# A minibinder at the strand edge of a YbjN domain-containing protein

The starting design is a 79-residue minibinder that lays its third strand alongside an exposed strand of its target, a YbjN domain-containing protein. All structures and binding outcomes here are predictions, with no measured affinities to support them.

Target: MGFFTKPDAAPTSQNAPLTRERVEAFLKSRDWKYFVDSDGDLGGNWDGKVFFFFLMGEKQEILQVRGRWNRTLPAAAEAQVVLVANEFNRDKIWPKVYTRVEDDQVAVYTEVATDLEFGAADDQLGQLVECGLFTGLQFFDALDERFPDTAAQGVVPDGTADVDAR

Starting design: MVYLSKENPGYMPAIVRVENEDGEYEFWYVEGTFYTNDDGELVVEAKKAKKIKFVNDDDDDDIFKYYFGAIITFKLKFK

The two are predicted to dock like this:
């Protein structure tokens, strides 16, 4: 049971289904570097943080933009991270923020998920992708400011310590 | 900045460049432990690893430098 066109008009305001190809086309339209992983999922790296653009749901109708902070903290710091997330959540509509503790380390994720069962126009789709990306980056900037000493947890070449540059 | 060793490794998700057996570069999304081994090589022992392919017309060297700011190659081990 489906129609692809409205009976009265060209689809100038017509929403189109969410597809991976449309998300990829948007990424290309911004001239952003991106990758495809071995499962066929789209992703990229912004400011050192990896974001994925998942299509979820039984009909792949849900666009989930998920970011992961490029640092971890000891598990004992989880409560502090949760407090930062709550401070952020009081003032912001997006993103969803959560922690996971694995191997005594706290990982931090951001997510913006949108149900597109009835489709989206191209401009709307691009706006949703950017919302998930940029609101996630904004939260990670807040984490970087709150936990500036976490750089010791990664392997960082001495020549890339641009944090001393202004 | 603290140098990481096998006894005191780092933990982070990252995109890493790996040189394969043919001398070609591959890129992987990894979650794992990072350290420098006794031979001075950078190692990641991945608990989760997914090979990735960049999808752009640009030269891989340009993507690599632009995306990561520096050229760093790791020895990838699976855990």
């Amino acid at each position: 049971m489906g129609f692809f066109t409205k009976p009265d008009a060209a689809p100038t305001s017509q929403n189109a289904p969410l597809t991976r190809e449309r998300v990829e086309a948007f990424l290309k339209s911004r001239d952003w570097k991106y990758f495809v992983d071995s499962d066929g999922d789209l992703g990229g790296n912004w400011d050192g943080k990896v974001f994925f653009f998942f299509l979820m749901g039984e009909k792949q109708e849900i666009l989930q933009v998920r970011g992961r902070w490029n640092r971890t903290l000891p598990a004992a710091a989880e409560a502090q991270v949760v407090l930062v997330a709550n401070e952020f959540n009081r003032d912001k509509i997006w993103p969803k923020v959560y922690t996971r503790v694995e191997d005594d380390q706290v990982a931090v994720y951001t997510e913006v998920a949108t149900d597109l069962e009835f489709g989206a126009a191209d401009d709307q789709l691009g706006q949703l992708v950017e919302c998930g990306l940029f609101t996630g980056l904004q939260f990670f900037d807040a984490l970087d400011e709150r936990f500036p000493d976490t750089a010791a947890q990664g392997v960082v070449p001495d020549g890339t310590a641009d944090v001393d540059a202004r | 900045m603290v140098y990481l060793s096998k006894e005191n490794p780092g933990y982070m998700p990252a995109i890493v460049r790996v040189e394969n057996e043919d001398g070609e570069y591959e890129f992987w999304y990894v979650e794992g432990t990072f350290y420098t081994n006794d031979d001075g090589e950078l190692v990641v022992e991945a608990k989760k690893a997914k090979k990735i392919k960049f999808v752009n017309d640009d030269d891989d060297d340009d993507i690599f430098k632009y995306y990561f700011g520096a050229i760093i190659t790791f020895k990838l081990k699976f855990k």

The binder's backbone, from Lys51 to Val55, forms hydrogen bonds with target Tyr34, Val36 and Ser38. Beside this pairing, binder Ile15, Tyr29, Ile52 and Phe54 cover a hydrophobic patch made of target Phe35, Val50 and Phe52. On one flank, the binder's first strand reaches target Arg68, Asn70 and Thr72. On the other, its helix rests against target Lys33 and Asn45.

Each mutant is compared with the parent, meaning the best design up to that point.

## The helix and the paired strand

Asp62Glu is expected to be a stronger binder than the starting design, and it becomes the parent. Neither side chain makes lasting contact with the target, although binder Phe68 now settles against target Asn45. Glutamate generally suits a helix better than aspartate does, so the benefit may come indirectly, from a steadier binder helix.

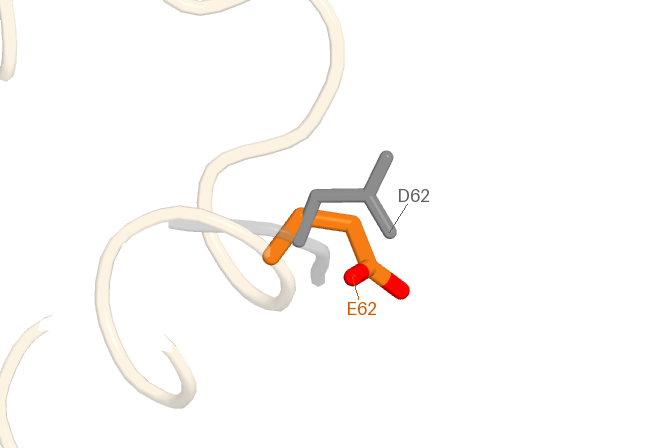
Asp62Glu, with the old side chain gray and the new one orange; target residues are blue in close-ups, but none is near enough to appear here. Dashes in these pictures mark polar contacts in a single prediction; the text counts only contacts that most of the models share.

Lys50Phe gives a mutant expected to bind more weakly. The lysine, on the third strand, forms salt bridges with target Asp37 and Asp39. Phenylalanine lies against target Asp37 and Phe52 but cannot pair with a charge, and as the binder moves, its Tyr29 loses contact with that same Phe52. The new aromatic contact appears to be poor compensation for the salt bridges.

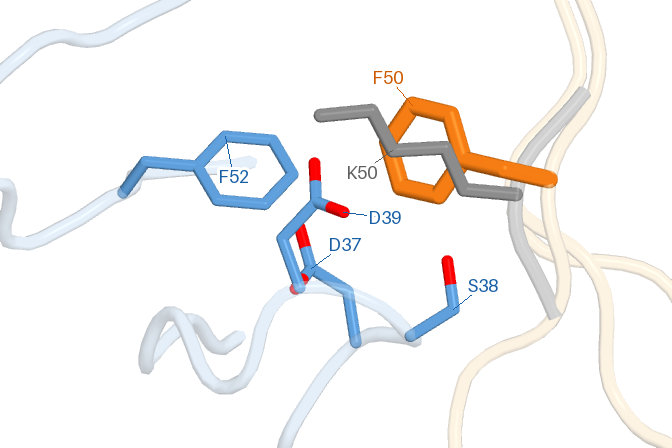
Lys50Phe beside target Asp37, Ser38, Asp39 and Phe52.

With Lys53Thr, expected binding is essentially unchanged, and the parent stays. Both residues pair with target Val36 through the backbone, a bond that survives some repositioning of the binder. This site seems to contribute mainly its main chain, which threonine supplies just as well.

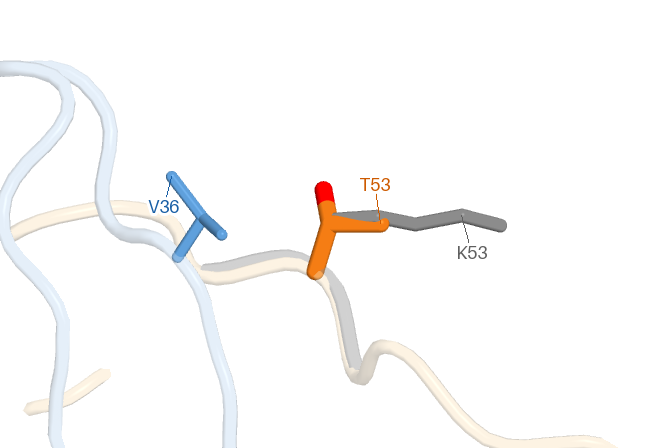
Lys53Thr next to target Val36.

## The second strand and the helix flank

Thr36Ala is likewise expected to bind about as well as the parent and is not kept. The binder sits somewhat differently, but neither residue at this second-strand position holds a contact with the target. Trimming the side chain therefore removes no evident interaction.

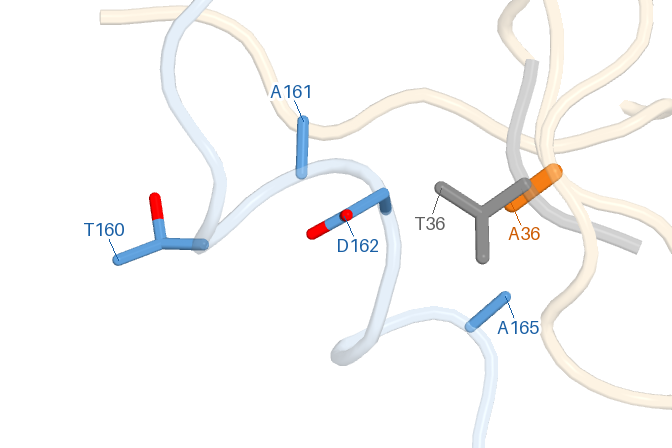
Thr36Ala with target Thr160, Ala161, Asp162 and Ala165.

The triple mutant Asn8Leu/Lys51Asp/Tyr67Gly is expected to be a weaker binder. Leu8, in a loop previously clear of the target, only grazes target Ala151, and Asp51 retains the backbone bond to target Ser38. In the helix, Tyr67 lies against target Lys33 and Asn45 and hydrogen-bonds to the Lys33 backbone, whereas glycine just brushes target Gly48. Binder Phe68 also leaves target Asn45.

Glycine may loosen the helix, and Asp51 brings negative charge toward an acidic stretch of the target. Either could matter, but the mutations are not tested separately.

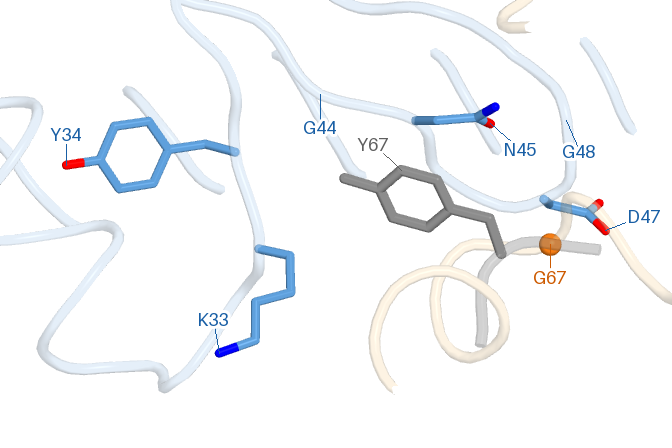
The Tyr67Gly mutation, with target Lys33, Asn45 and Gly48 among the surrounding residues.

Tyr11Asn/Tyr66Ser/Tyr67Gln is expected to be a stronger binder, and all three mutations pass into the new parent. On the first strand, Asn11 preserves the tyrosine's backbone hydrogen bond to target Thr72 and its contact with target Gln105. In the helix, Ser66 gives up target Lys33 and skims target Asn45, Asp47 and Gly48. Gln67 trades the tyrosine's contacts for a hydrogen bond to target Asn45.

The binder reseats, with its Phe54 and Asp58 engaging target Lys33 and its Ile63 reaching target Asn45. Smaller polar residues may fit this polar flank better than tyrosine rings, though no single mutation can be credited.

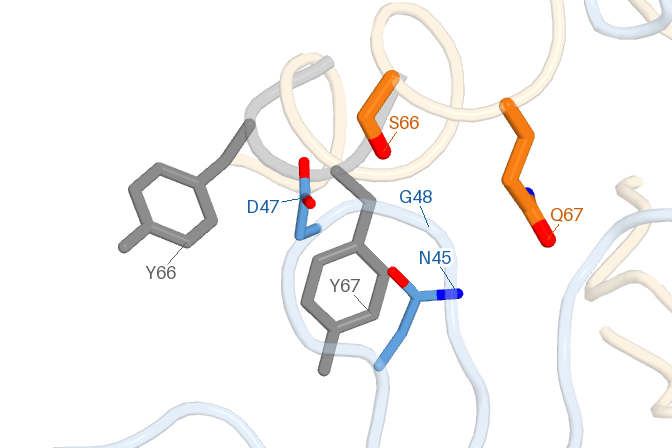
Tyr66Ser and Tyr67Gln near target Asn45, Asp47 and Gly48, with the old binder laid onto the new pose.

## Around target Arg68 and the C-terminal tail

Pro13Arg is expected to be a much weaker binder. The compact proline, in the first strand, rests against target Arg68 and Asn70. Arginine reaches a salt bridge with target Glu102, but also places its positive charge beside target Arg68. The binder is displaced, and the bond from its Asn11 to target Thr72 breaks. Bulk and repulsion together probably outweigh the added salt bridge.

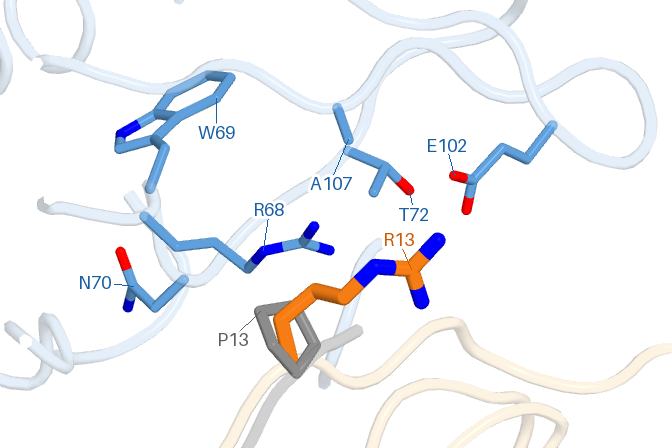
Pro13Arg among target Arg68, Asn70, Thr72 and Glu102.

For Thr36Leu, the expectation is weaker binding. In this parent the threonine lightly touches Pro157 in the target's C-terminal tail, while leucine finds no stable partner. Elsewhere, binder Asp58 loses its backbone bond to target Lys33. Since alanine is tolerated in an earlier parent, leucine's bulk may be the difficulty, but the contacts offer no clear explanation.

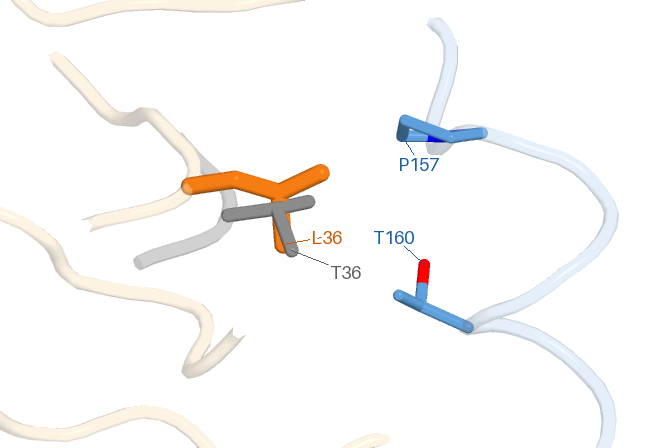
Thr36Leu near target Pro157 and Thr160.

A much weaker binder is expected from Pro13Lys. The proline's contacts with target Arg68 and Asn70 have no dependable counterpart to examine, because the mutant cannot be placed on the target with confidence. Taken with the arginine mutant, this suggests that a long, positive side chain is badly suited to the space beside target Arg68.

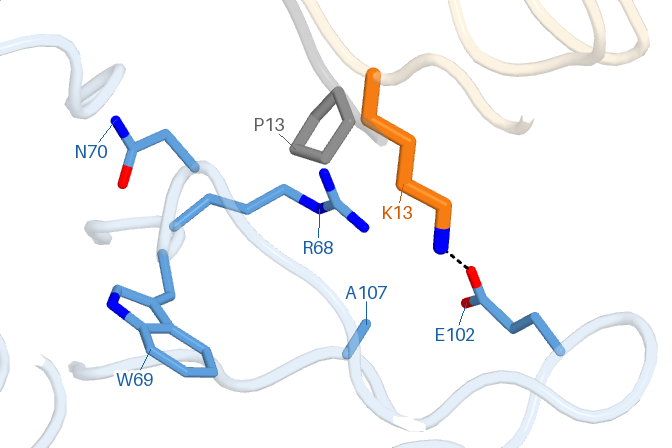
Pro13Lys with target Arg68, Trp69, Asn70 and Glu102.

Tyr3Phe leaves expected binding about level, so the tyrosine stays. Near the binder's N-terminus, the tyrosine makes only glancing contact with target Pro157, and phenylalanine lies against it more fully. The closer fit between the rings brings no evident advantage.

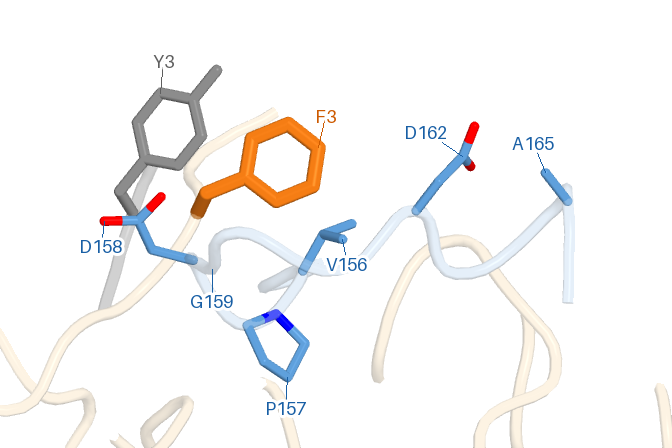
Tyr3Phe beside target Val156, Pro157 and Asp158.

Leu42Met is also expected to be neither stronger nor weaker, and is set aside. This third-strand residue exchanges contact with target Val156 for the neighboring Val155. Binder Met1 takes up target Val156, while binder Glu31 loses close contact with target Arg68. One hydrophobic side chain seems to serve as well as the other against the tail.

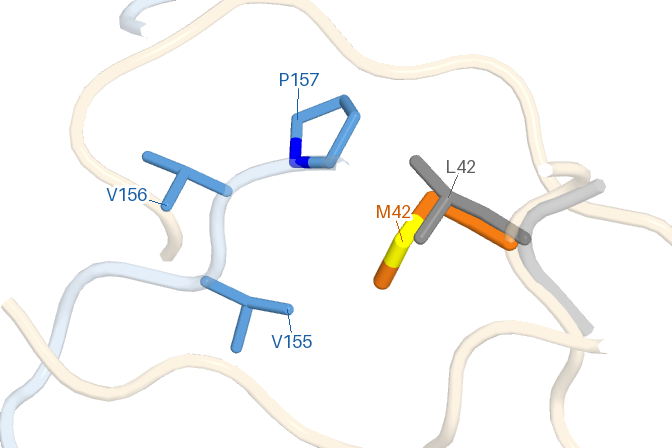
Leu42Met with target Val155, Val156 and Pro157.

## The end of the paired strand

The Val55Gln mutant is expected to be a stronger binder and replaces the parent. Just past the third strand, valine pairs with the backbone of target Tyr34 and lies against that residue. Glutamine keeps both interactions and extends the contact to target Phe35 and Val36, while its backbone adds a hydrogen bond to target Lys28.

As the binder adjusts, its Asn56 bonds to the backbone of target Tyr34 and its Asp58 forms a salt bridge with target Lys33. Farther away, binder Asn11 switches from target Thr72 to Arg68. The longer side chain plausibly covers more of the strand edge, with a polar tip that tolerates water.

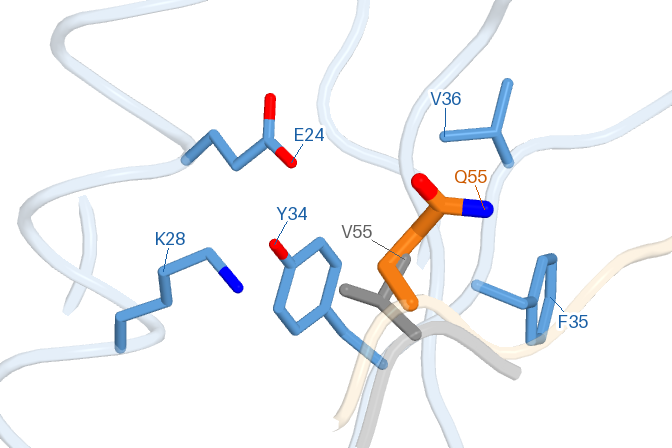
Val55Gln alongside target Lys28, Tyr34, Phe35 and Val36.

## The first strand and its charged surroundings

Pro9Lys makes no appreciable difference to expected binding and is not carried forward. The proline, in the loop before the first strand, leans on target Gln105, which lysine scarcely reaches in the altered pose. That peripheral contact appears to count for little.

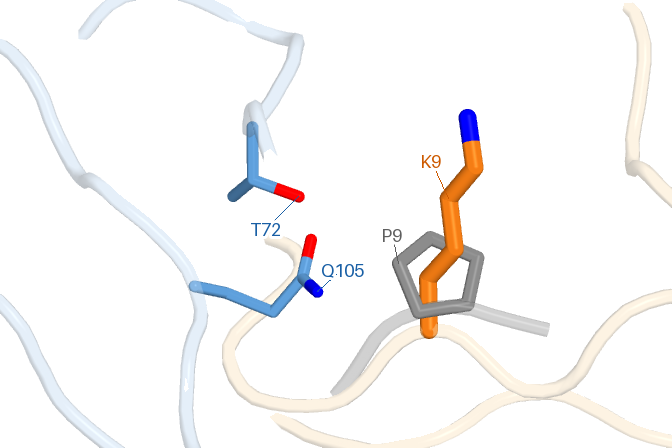
Pro9Lys near target Thr72 and Gln105.

Lys47Glu yields what is expected to be a weaker binder. The lysine, on the third strand, forms a salt bridge with target Asp103. Glutamate instead brings a negative charge close to both target Glu102 and Asp103, and binder Asn11 loses its bond to target Arg68 as the complex rearranges. Turning attraction into repulsion is the likely cost.

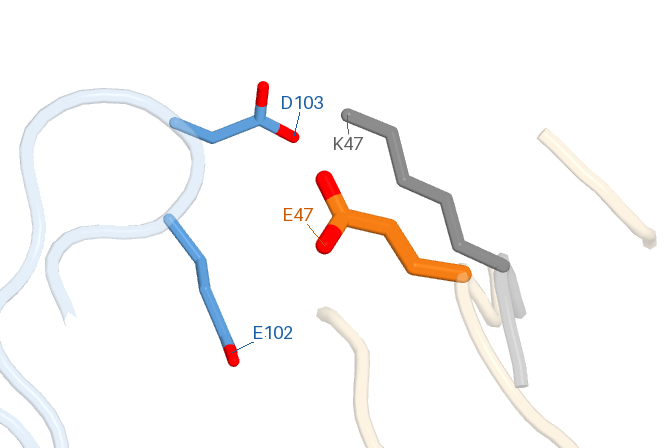
Lys47Glu beside target Glu102 and Asp103.

From Pro13Ala, a stronger binder is expected, and this mutant becomes the parent. Alanine keeps the proline's contact with target Arg68 and forms a backbone-to-backbone hydrogen bond with target Asn70. Binder Asn11 now pairs with the backbone of target Thr72, and binder Glu31 closes on target Arg68, although the salt bridge from binder Asp58 to target Lys33 is lost.

Proline has no backbone NH to donate, so replacing it can let a strand pair more completely. Arginine and lysine also have that NH, but alanine provides it without length or charge, which probably explains their opposite outcomes.

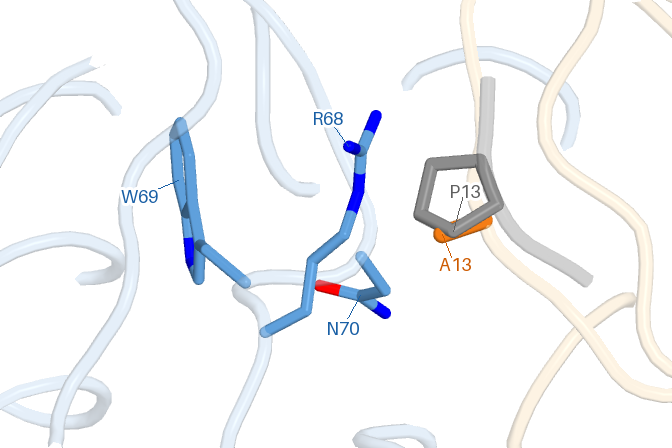
Pro13Ala against target Arg68, Trp69 and Asn70.

Lys47Arg is expected to bind less strongly than the parent. Arginine preserves the salt bridge to target Asp103, yet its charge also comes near target Arg68. The binder moves, bringing its Glu31 close to the like-charged target Glu102 and taking its Met12 off target Arg71. The site seems to need a positive charge that reaches the aspartate while staying clear of the target's arginine, as lysine does.

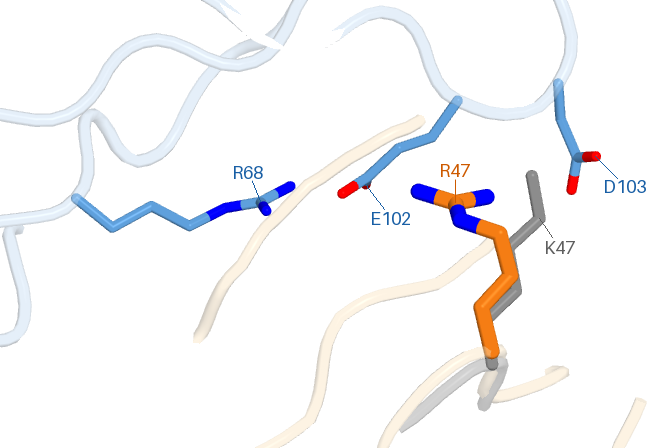
Lys47Arg with target Arg68, Glu102 and Asp103.

## The binder's N-terminus

Tyr3Phe, made in the current parent, is expected to bind comparably and is not adopted. Here the tyrosine hydrogen-bonds to the backbone of target Ala152 and Gly154, and lies against target Gly154 and Pro157. Phenylalanine, lacking the hydroxyl, retains only the Gly154 contact. Those hydrogen bonds apparently add little, perhaps because the glycine-containing tail is flexible.

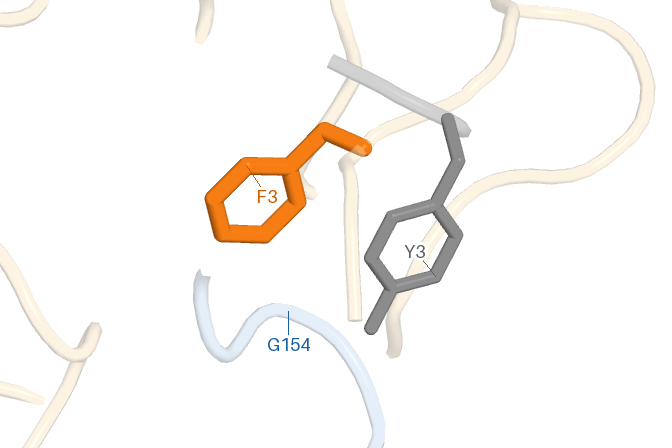
Tyr3Phe next to target Gly154, with the old binder laid onto the new pose.

## The assembled interface

The best design carries Tyr11Asn/Pro13Ala/Val55Gln/Asp62Glu/Tyr66Ser/Tyr67Gln. It is expected to be a much stronger binder than the starting design, and its interface is predicted with confidence.

Final design: MVYLSKENPGNMAAIVRVENEDGEYEFWYVEGTFYTNDDGELVVEAKKAKKIKFQNDDDDDEIFKSQFGAIITFKLKFK

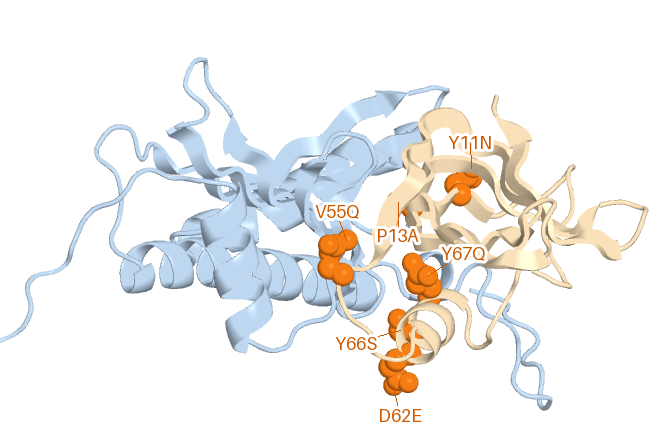
The final complex, with the target pale blue, the binder pale orange and the side chains that differ from the start as orange spheres.

The predictions favor a binder that pairs its backbone with the target in two places: along target Tyr34 to Ser38, and at target Asn70 and Thr72. The first pairing does better with glutamine than valine at binder position 55. The second favors a small, uncharged residue with a free NH at position 13. Between them, binder Ile15, Tyr29, Ile52 and Phe54 cover the target's hydrophobic patch, though their roles are not tested by mutation.

Around this core, the favored charges are Lys50 facing target Asp37 and Asp39, and Lys47 facing target Asp103. The helix does better with Glu62 and accommodates polar Ser66 and Gln67 near target Asn45, these two being favored as a group with Asn11. Conservative changes at binder positions 3 and 42, against the target's tail, matter little.

The predictions argue against leucine at binder position 36, an aromatic ring in place of Lys50, and negative charge beside target Glu102 and Asp103. Most strongly, they disfavor a long, positive side chain at position 13, next to target Arg68.